Side-chain changes in an antibody against a Pseudomonas winged helix-turn-helix protein

The target was a winged helix-turn-helix domain-containing protein from Pseudomonas, and the sequence used may represent one domain of it. The site spanned part of a helix, neighboring strands and loops near them. The binder was an antibody Fv, numbered here sequentially along each chain.

Target sequence: MNKKKADQTANHNHSPCHSTSAFAQRARILERLREGPADTLSLRCDLSVLMPAPRVLELKQRGFDIETHRISTIDENGTVHHGVALYVLREVAK

Starting antibody: VH: QVQLVQSGAEVKKPGASVKVSCKAFGYTFTSGSIHWVRQAPGQGLEWVGWIDAGDGDTNYAQKFQGRVTMTRDTSISTAYMELSRLRSDDTAVYYCARSRRRSGIFSIWGQGTMVTVSS VL: DIQMTQSPSSVSASVGDRVTIACRASESVNYKLNWYQQRPGKAPQLLIYAAFILQSGVPSRFSGSGSGTDFTLTINSLQPEDFATYYCQQYFSYPYTFGGGTKLEIK

Co-folded model of the target and the binder:
Amino acid sequence: MNKKKADQTANHNHSPCHSTSAFAQRARILERLREGPADTLSLRCDLSVLMPAPRVLELKQRGFDIETHRISTIDENGTVHHGVALYVLREVAK
Amino acid sequence: QVQLVQSGAEVKKPGASVKVSCKAFGYTFTSGSIHWVRQAPGQGLEWVGWIDAGDGDTNYAQKFQGRVTMTRDTSISTAYMELSRLRSDDTAVYYCARSRRRSGIFSIWGQGTMVTVSS
Amino acid sequence: DIQMTQSPSSVSASVGDRVTIACRASESVNYKLNWYQQRPGKAPQLLIYAAFILQSGVPSRFSGSGSGTDFTLTINSLQPEDFATYYCQQYFSYPYTFGGGTKLEIK
């Protein structure tokens, strides 16, 4: 089995701030949700947010109107994941 | 109310260029992207590309690369699409549509601009 | 490019009917699928995004389902204003592509 860490480091370390702080993770999530819905797998893989649910809860507590939905999604290997959270940021009506 | 208002119909000859405008009302223009989608008479919808109203970055469908230029003027909340070297098969209604920045979800649409290309 | 195939191309139905419209992608678009309604002579309007999420202001008689390659728009209890052309659209990869449309006509 492949035990090298290269895939983790090479593929996932693209954050401009490289921070794992809750503040930095919330900022990355919020920016991504301004682009549209995002699921938990993509937040972990694309934004290096290890535990998206607590970060999203913190954003909700800070007043952001985020809905949580449950979906099935297919990862890049063709594996189906059930019960994945999909987060949707609602814009304030004018 | 949130709306997009486009410039009026255009009649052009083959080989000419057309520039269609799309003015945004009722939301922060720089918080989203403007997409252009066309519909030939009696036909379906075809995506042309987008411009990010915040930073001016663009993404064009390959079919239009080299013929289309999308710009915006944030001071008047207006996006533009210019299509050059027009052909008769460019005859279509051209819609602008708003999404969140760089998103593919077209939440608000302009009324459309008919562009007719004829000899 | 991802091809989006809608079926049927047209359907006749009566007010009060339930109608189902299908959309198939040539490869997986995951959940990144939208539905639009276009009334004659009008611009399209967003109904559903992310396969199943209703846009604000859209009546609850509209619903969407599916993921991957197979998607369905369902209209429960058709109303007179629902007679229009419906398009699916994927936003998984560039270029964004639309289905060919399904024209819903009064019987």

All structures and binding effects below were computed rather than measured, so each should be read as a prediction.

In the starting model, heavy-chain Arg100 in CDR-H3 lay against target Arg34 and Glu35 and formed a salt bridge with target Glu91. The light chain covered target Pro37 and the strand residues His69, Ile71, Leu86 and Val88. Each variant was made from, and compared with, the best design so far, called the incumbent.

1. Swapped into the incumbent together, heavy-chain Ile105 to Val and light-chain Tyr31 to Lys were predicted to impair binding severely. Ile105 had rested on target Pro37, while Tyr31 in CDR-L1 had hydrogen-bonded to target Asp39 and covered Ile71 and Leu86. The variant could not be placed reliably, so its contacts were unknown. A shorter aliphatic group and a charge in place of a ring may both have weakened hydrophobic packing, but their effects could not be separated.

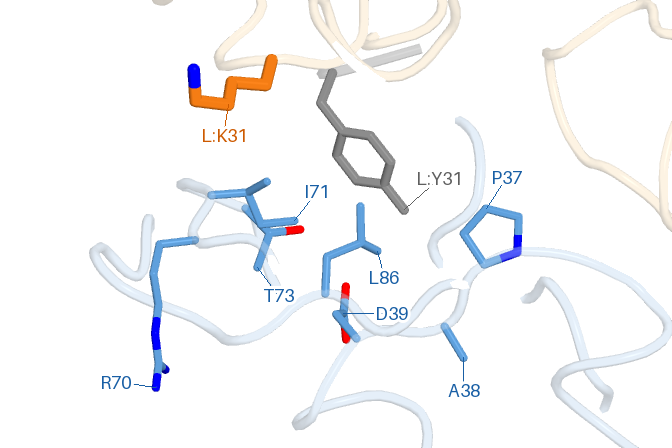
Light-chain Tyr31 to Lys near target Asp39, Ile71 and Leu86, with the old side chain gray, the new one orange and target residues blue. In every panel, a dashed line is a polar contact in that particular model; the text follows the consensus of the predictions, so the two can differ.

2. Binding-wise, the heavy-chain Ser103 to Gly variant was predicted to be essentially unchanged, and the incumbent stayed. Both residues only grazed target Glu35, suggesting that this CDR-H3 hydroxyl contributed little in the starting pose.

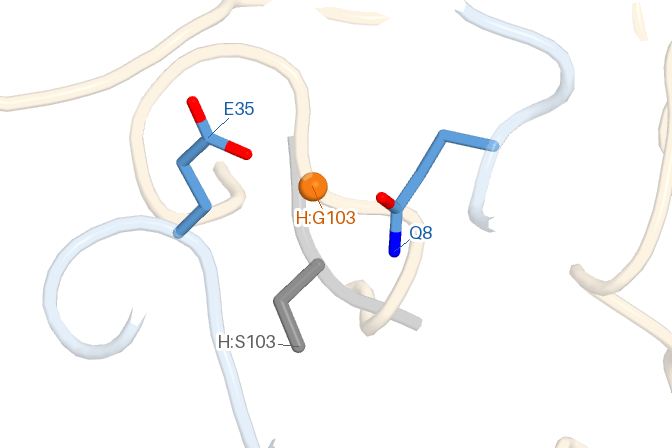
Heavy-chain Ser103 to Gly beside target Gln8 and Glu35.

3. Computed affinity after light-chain Asn30 to Gln stood about level with that of the incumbent, which was kept. In CDR-L1, asparagine had hydrogen-bonded to target Thr73 and the backbone of Ile74, whereas the longer glutamine merely brushed them. Those bonds were apparently worth little, as often happens where water can substitute.

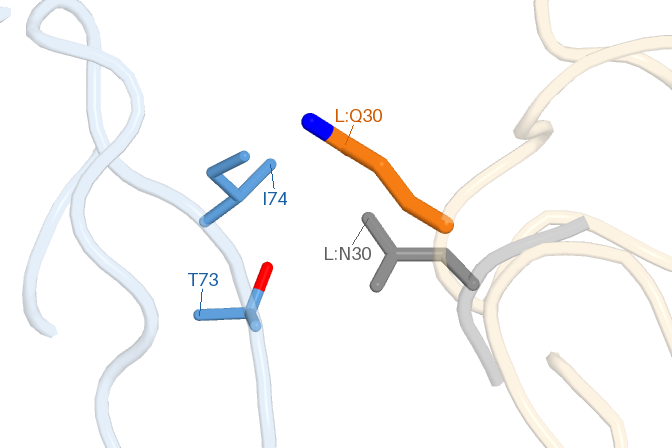
Light-chain Asn30 to Gln beside target Thr73 and Ile74.

4. For heavy-chain Ser107 to Asp with light-chain Ser28 to Asn, the verdict was improved predicted affinity, and both changes were carried forward. Position 107 in CDR-H3 had no lasting target contact before or after, and position 28 in CDR-L1 still only skimmed target Ile74. The pose shifted, however, and heavy-chain Arg101 came to rest against target Glu35. The benefit may have been indirect, and neither change could be credited alone.

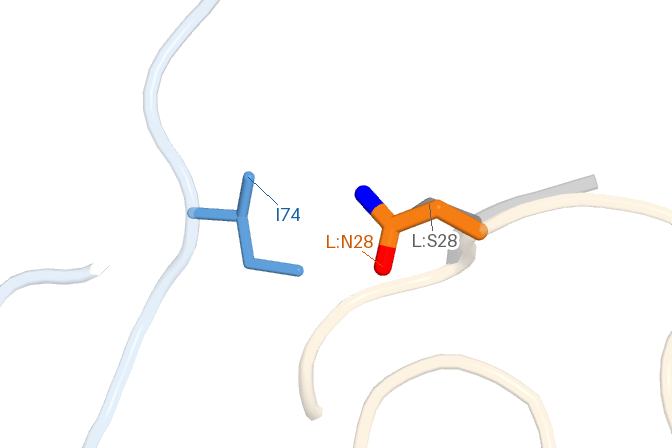
Light-chain Ser28 to Asn beside target Ile74.

5. Modeling suggested that, with heavy-chain Arg100 to Leu and light-chain Tyr49 to Trp, the binder roughly retained its affinity, so neither was adopted. Arginine had lain against target Arg34 and Glu35, while leucine, in a shifted pose, met Pro37 and Val88. At framework position 49, tryptophan kept the contact with target Pro37 and added His69, Leu86 and Val88, but gave up tyrosine's hydrogen bond to Arg90. Broader hydrophobic contact may have offset what was lost.

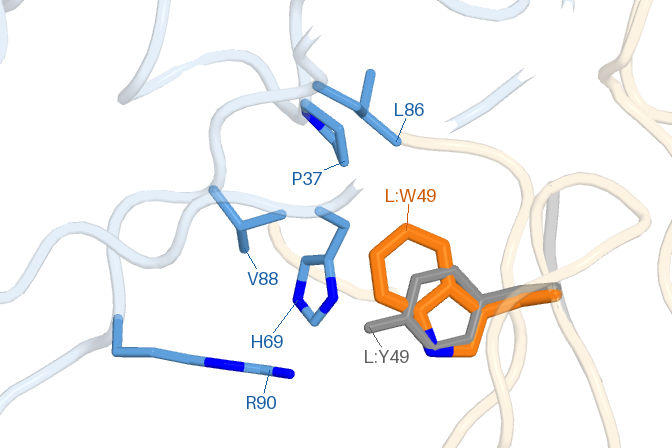
Light-chain Tyr49 to Trp among target Pro37, His69, Leu86, Val88 and Arg90, with the old binder overlaid on the new pose.

6. Introduced into the incumbent, light-chain Ile53 to His sharply impaired modeled binding. The CDR-L2 isoleucine had nestled against target His69 and Val88, and no trustworthy pose emerged with histidine. A flat, polar ring was probably a poor substitute for a branched hydrocarbon on this strand surface.

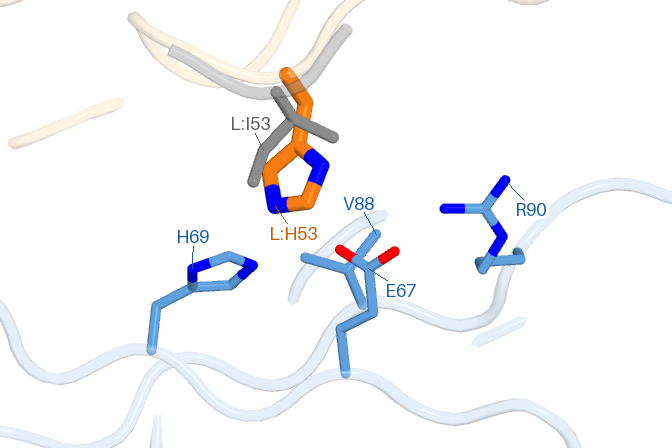
Light-chain Ile53 to His near target Glu67, His69, Val88 and Arg90.

7. In predicted binding, the heavy-chain Asp52 to Tyr variant was improved, and it became the incumbent. Neither residue at this CDR-H2 position steadily touched the target, so direct contacts did not explain the gain. The pose moved, and the backbones of heavy-chain Arg102 and Ser103 formed hydrogen bonds to target Glu35, replacing a bond from Ser103 to that residue's backbone. Light-chain Lys32 also no longer sat near target Arg32. The new bonds and reduced charge repulsion may have helped.

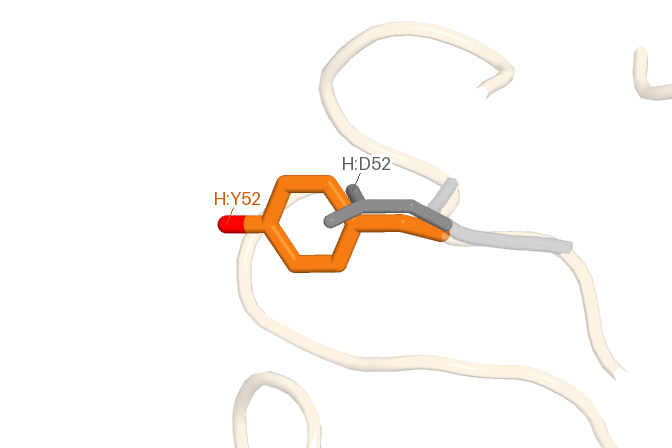
Heavy-chain Asp52 to Tyr, with the old binder overlaid on the new pose and no target residue near enough to draw.

8. Expected affinity after heavy-chain Arg100 to Asn and Arg102 to Tyr stood far below that of the incumbent. Asn100 still leaned on target Glu35, and Tyr102 lay against target Thr9 and Glu35, but the backbone bonds from heavy-chain positions 102 and 103 to that glutamate disappeared. So did the salt bridge from heavy-chain Arg101 to target Glu31. Removing two positive charges beside an acidic helix plausibly unsettled the loop, although the share of each change was unknown.

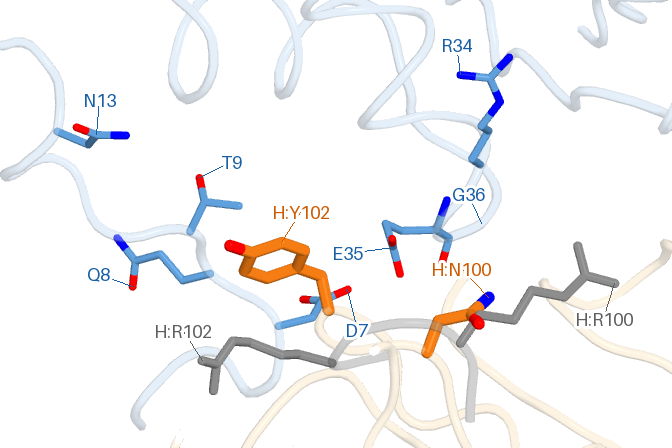
Heavy-chain Arg100 to Asn and Arg102 to Tyr near target Thr9, Arg34, Glu35 and Gly36.

9. The status of light-chain Asn28 to Val was predicted affinity retained, with no change of incumbent. Asparagine by then rested against target Ile74, and valine did likewise. This contact seemed to accept a small polar or nonpolar side chain about equally.

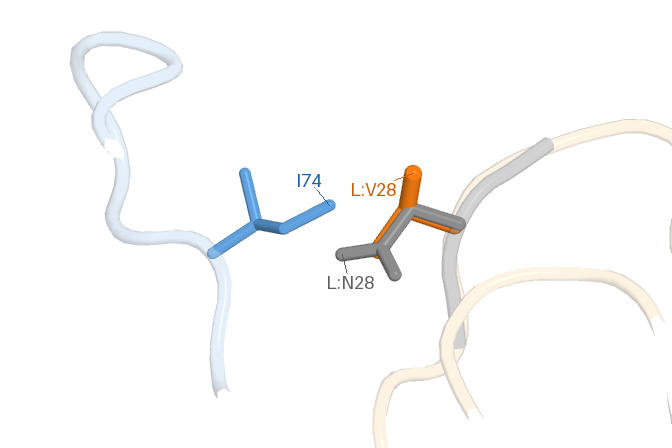
Light-chain Asn28 to Val beside target Ile74.

10. Modeling suggested that, upon changing heavy-chain Arg102 to Ser, the binder lost much of its affinity. Serine only grazed target Ala6 and Asp7, and the backbone bonds from heavy-chain positions 102 and 103 to target Glu35 again vanished. New contacts, including a salt bridge from heavy-chain Arg101 to that glutamate, did not compensate. Although Arg102 had bonded through its backbone, its long, positive side chain may have helped position the loop.

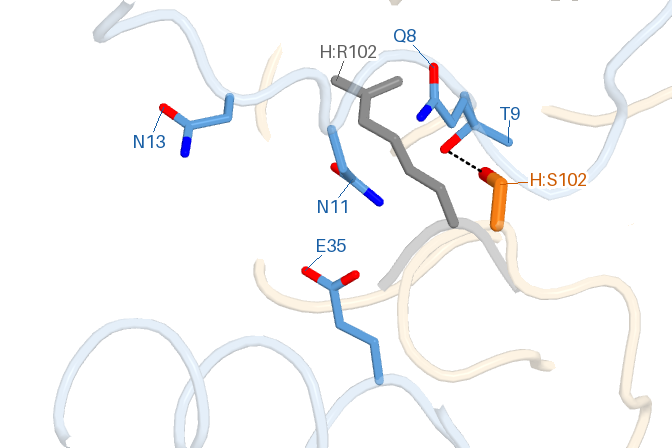
Heavy-chain Arg102 to Ser near target Gln8, Thr9, Asn11, Asn13 and Glu35.

11. Placed in the incumbent, heavy-chain Ser103 to Tyr greatly weakened predicted binding. Tyrosine hydrogen-bonded to target Arg32 and lay across Arg32, Glu35 and Gly36. Yet target Glu35 lost its bonds to the backbone at heavy-chain positions 102 and 103, along with its contact with heavy-chain Arg100. Since glycine had been tolerated earlier, bulk was the likely problem: a ring can gain contacts while disturbing those of its neighbors.

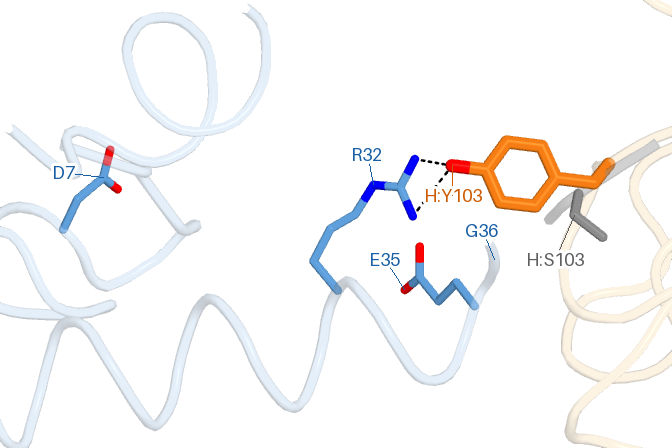
Heavy-chain Ser103 to Tyr near target Asp7, Arg32, Glu35 and Gly36.

12. In terms of modeled binding, the heavy-chain Arg100 to Ser variant was badly impaired. Serine kept contact with target Glu35 and bonded to its backbone, and heavy-chain Arg102 gained a salt bridge to the same residue. However, the loop lost its backbone bonds to that glutamate, and heavy-chain Arg101 lost its bridge to target Glu31. A small polar residue may have supported the loop poorly, which would also fit the asparagine result. Leucine had been tolerated, but with a second change and in another pose.

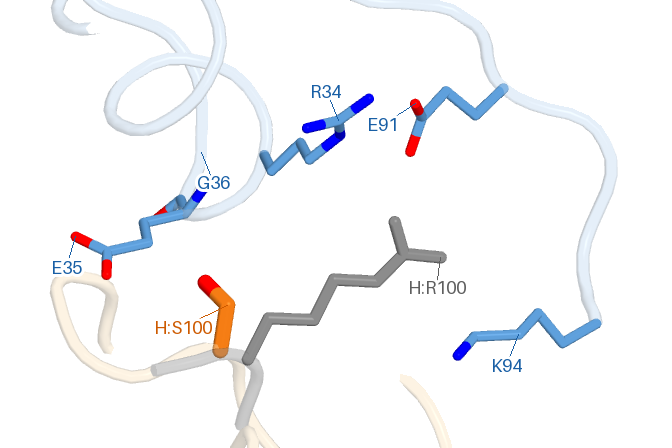
Heavy-chain Arg100 to Ser near target Arg34, Glu35, Glu91 and Lys94.

13. Predicted affinity after light-chain Ala50 to Phe stood above that of the incumbent, and the change was carried forward. The CDR-L2 alanine had reached only target Pro37, whereas phenylalanine spanned Pro37 and Leu86, probably filling hydrophobic space between them. Light-chain Tyr31 also gained contact with target Ser72, and heavy-chain Tyr27 with target Lys94. The gain came despite some losses, including the hydrogen bonds from light-chain Asn30 to target Thr73 and from heavy-chain Ser103 to target Glu35.

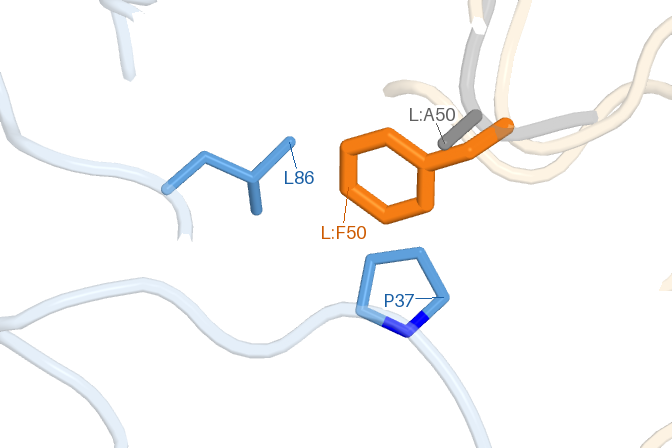
Light-chain Ala50 to Phe beside target Pro37 and Leu86.

14. For light-chain Phe52 to Ser with Ile53 to Ser, the verdict was greatly diminished computed affinity. Phe52 had covered target His69, Ile71 and Leu86, and Ile53 had met target His69 and Val88. The variant yielded no dependable pose. Two small hydroxyl-bearing residues presumably could not cover this largely nonpolar surface, though the role of Phe52 was not isolated.

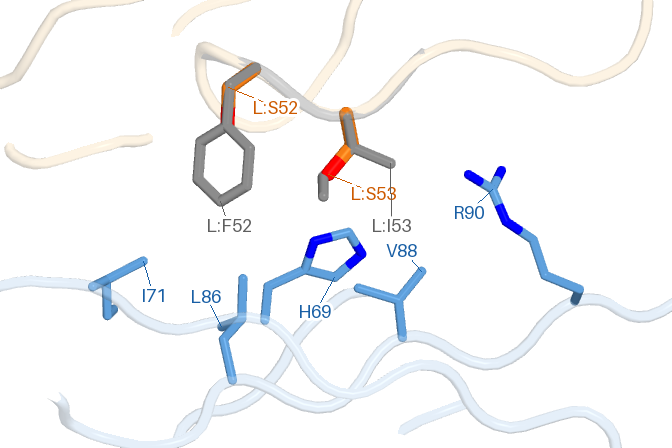
Light-chain Phe52 to Ser and Ile53 to Ser near target His69, Ile71, Leu86 and Val88, with the variant overlaid on the earlier pose.

15. Modeling suggested that, after heavy-chain Ser31 to Trp, the binder kept about the same affinity, and the incumbent remained. Neither residue at this CDR-H1 position made persistent contact with the target, so the large ring apparently had nothing to act on.

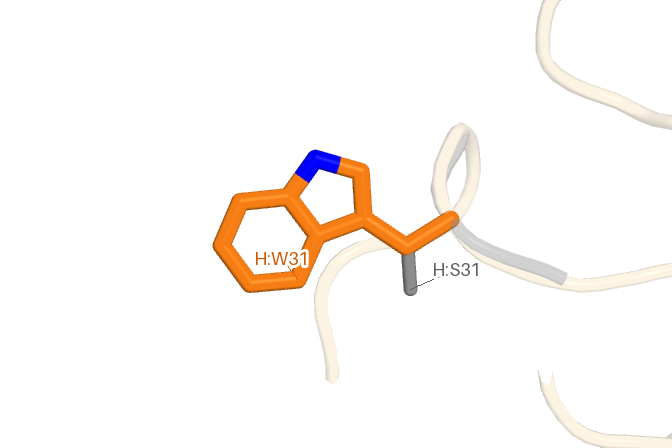
Heavy-chain Ser31 to Trp, with the old binder overlaid on the new pose and no target residue near enough to draw.

16. Swapped in together, heavy-chain Arg101 to Gly and light-chain Tyr49 to Trp strongly impaired predicted binding. Glycine lost arginine's salt bridge to target Glu31 and its contact with Glu35, and the backbone bond from heavy-chain Arg102 to the latter went too. Tryptophan touched target Pro37 and Val88 but lacked tyrosine's bond to Arg90. Because Trp49 had appeared in a neutral variant, the loss of charge and added flexibility at position 101 seemed the likelier cause, but neither change was tested alone.

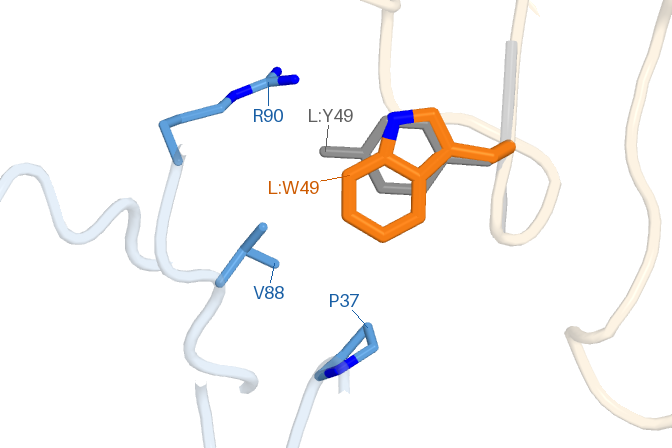
Light-chain Tyr49 to Trp near target Pro37, Val88 and Arg90, with the old binder overlaid on the new pose.

The best design overall was variant 13, carrying heavy-chain Asp52 to Tyr and Ser107 to Asp with light-chain Ser28 to Asn and Ala50 to Phe. It ranked far above the start in predicted binding, and its interface was modeled with confidence.

Final antibody: VH: QVQLVQSGAEVKKPGASVKVSCKAFGYTFTSGSIHWVRQAPGQGLEWVGWIYAGDGDTNYAQKFQGRVTMTRDTSISTAYMELSRLRSDDTAVYYCARSRRRSGIFDIWGQGTMVTVSS VL: DIQMTQSPSSVSASVGDRVTIACRASENVNYKLNWYQQRPGKAPQLLIYFAFILQSGVPSRFSGSGSGTDFTLTINSLQPEDFATYYCQQYFSYPYTFGGGTKLEIK

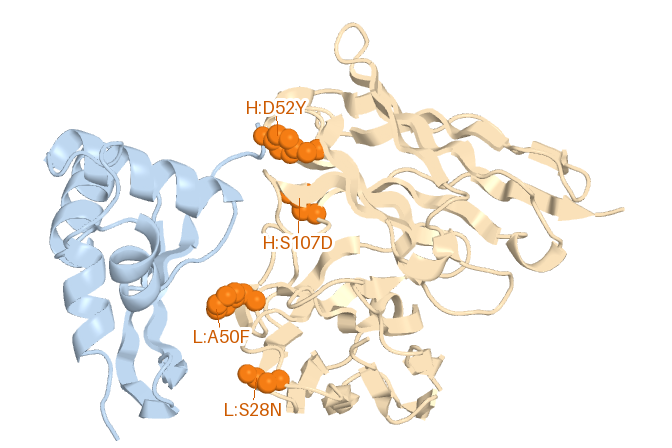
The whole final complex, with the target pale blue, the binder pale orange and side chains that differ from the start as orange spheres.

The predictions favored a binder that matched two kinds of surface. Over target Pro37, His69, Ile71, Leu86 and Val88, they favored hydrophobic cover from the light chain: aromatic rings at positions 31, 49, 50 and 52, and a branched aliphatic residue at 53. Tyrosines at 31 and 49 also supplied hydrogen bonds to target Ser72 and Arg90, respectively. Near target Glu31, Glu35 and Glu91, they favored heavy-chain arginines at 100 to 102, followed by a small residue at 103, with the backbone of 102 bonded to target Glu35. Heavy-chain Tyr52 was also preferred, as was the pairing of heavy-chain Asp107 with light-chain Asn28, perhaps through effects on the pose.

Light-chain positions 28 and 30 and heavy-chain position 31 tolerated the single changes tried. The models argued against replacing the light chain's hydrophobic cover with polar or charged residues, putting small residues in place of the heavy-chain arginines at 100 to 102, and adding bulk at heavy-chain position 103.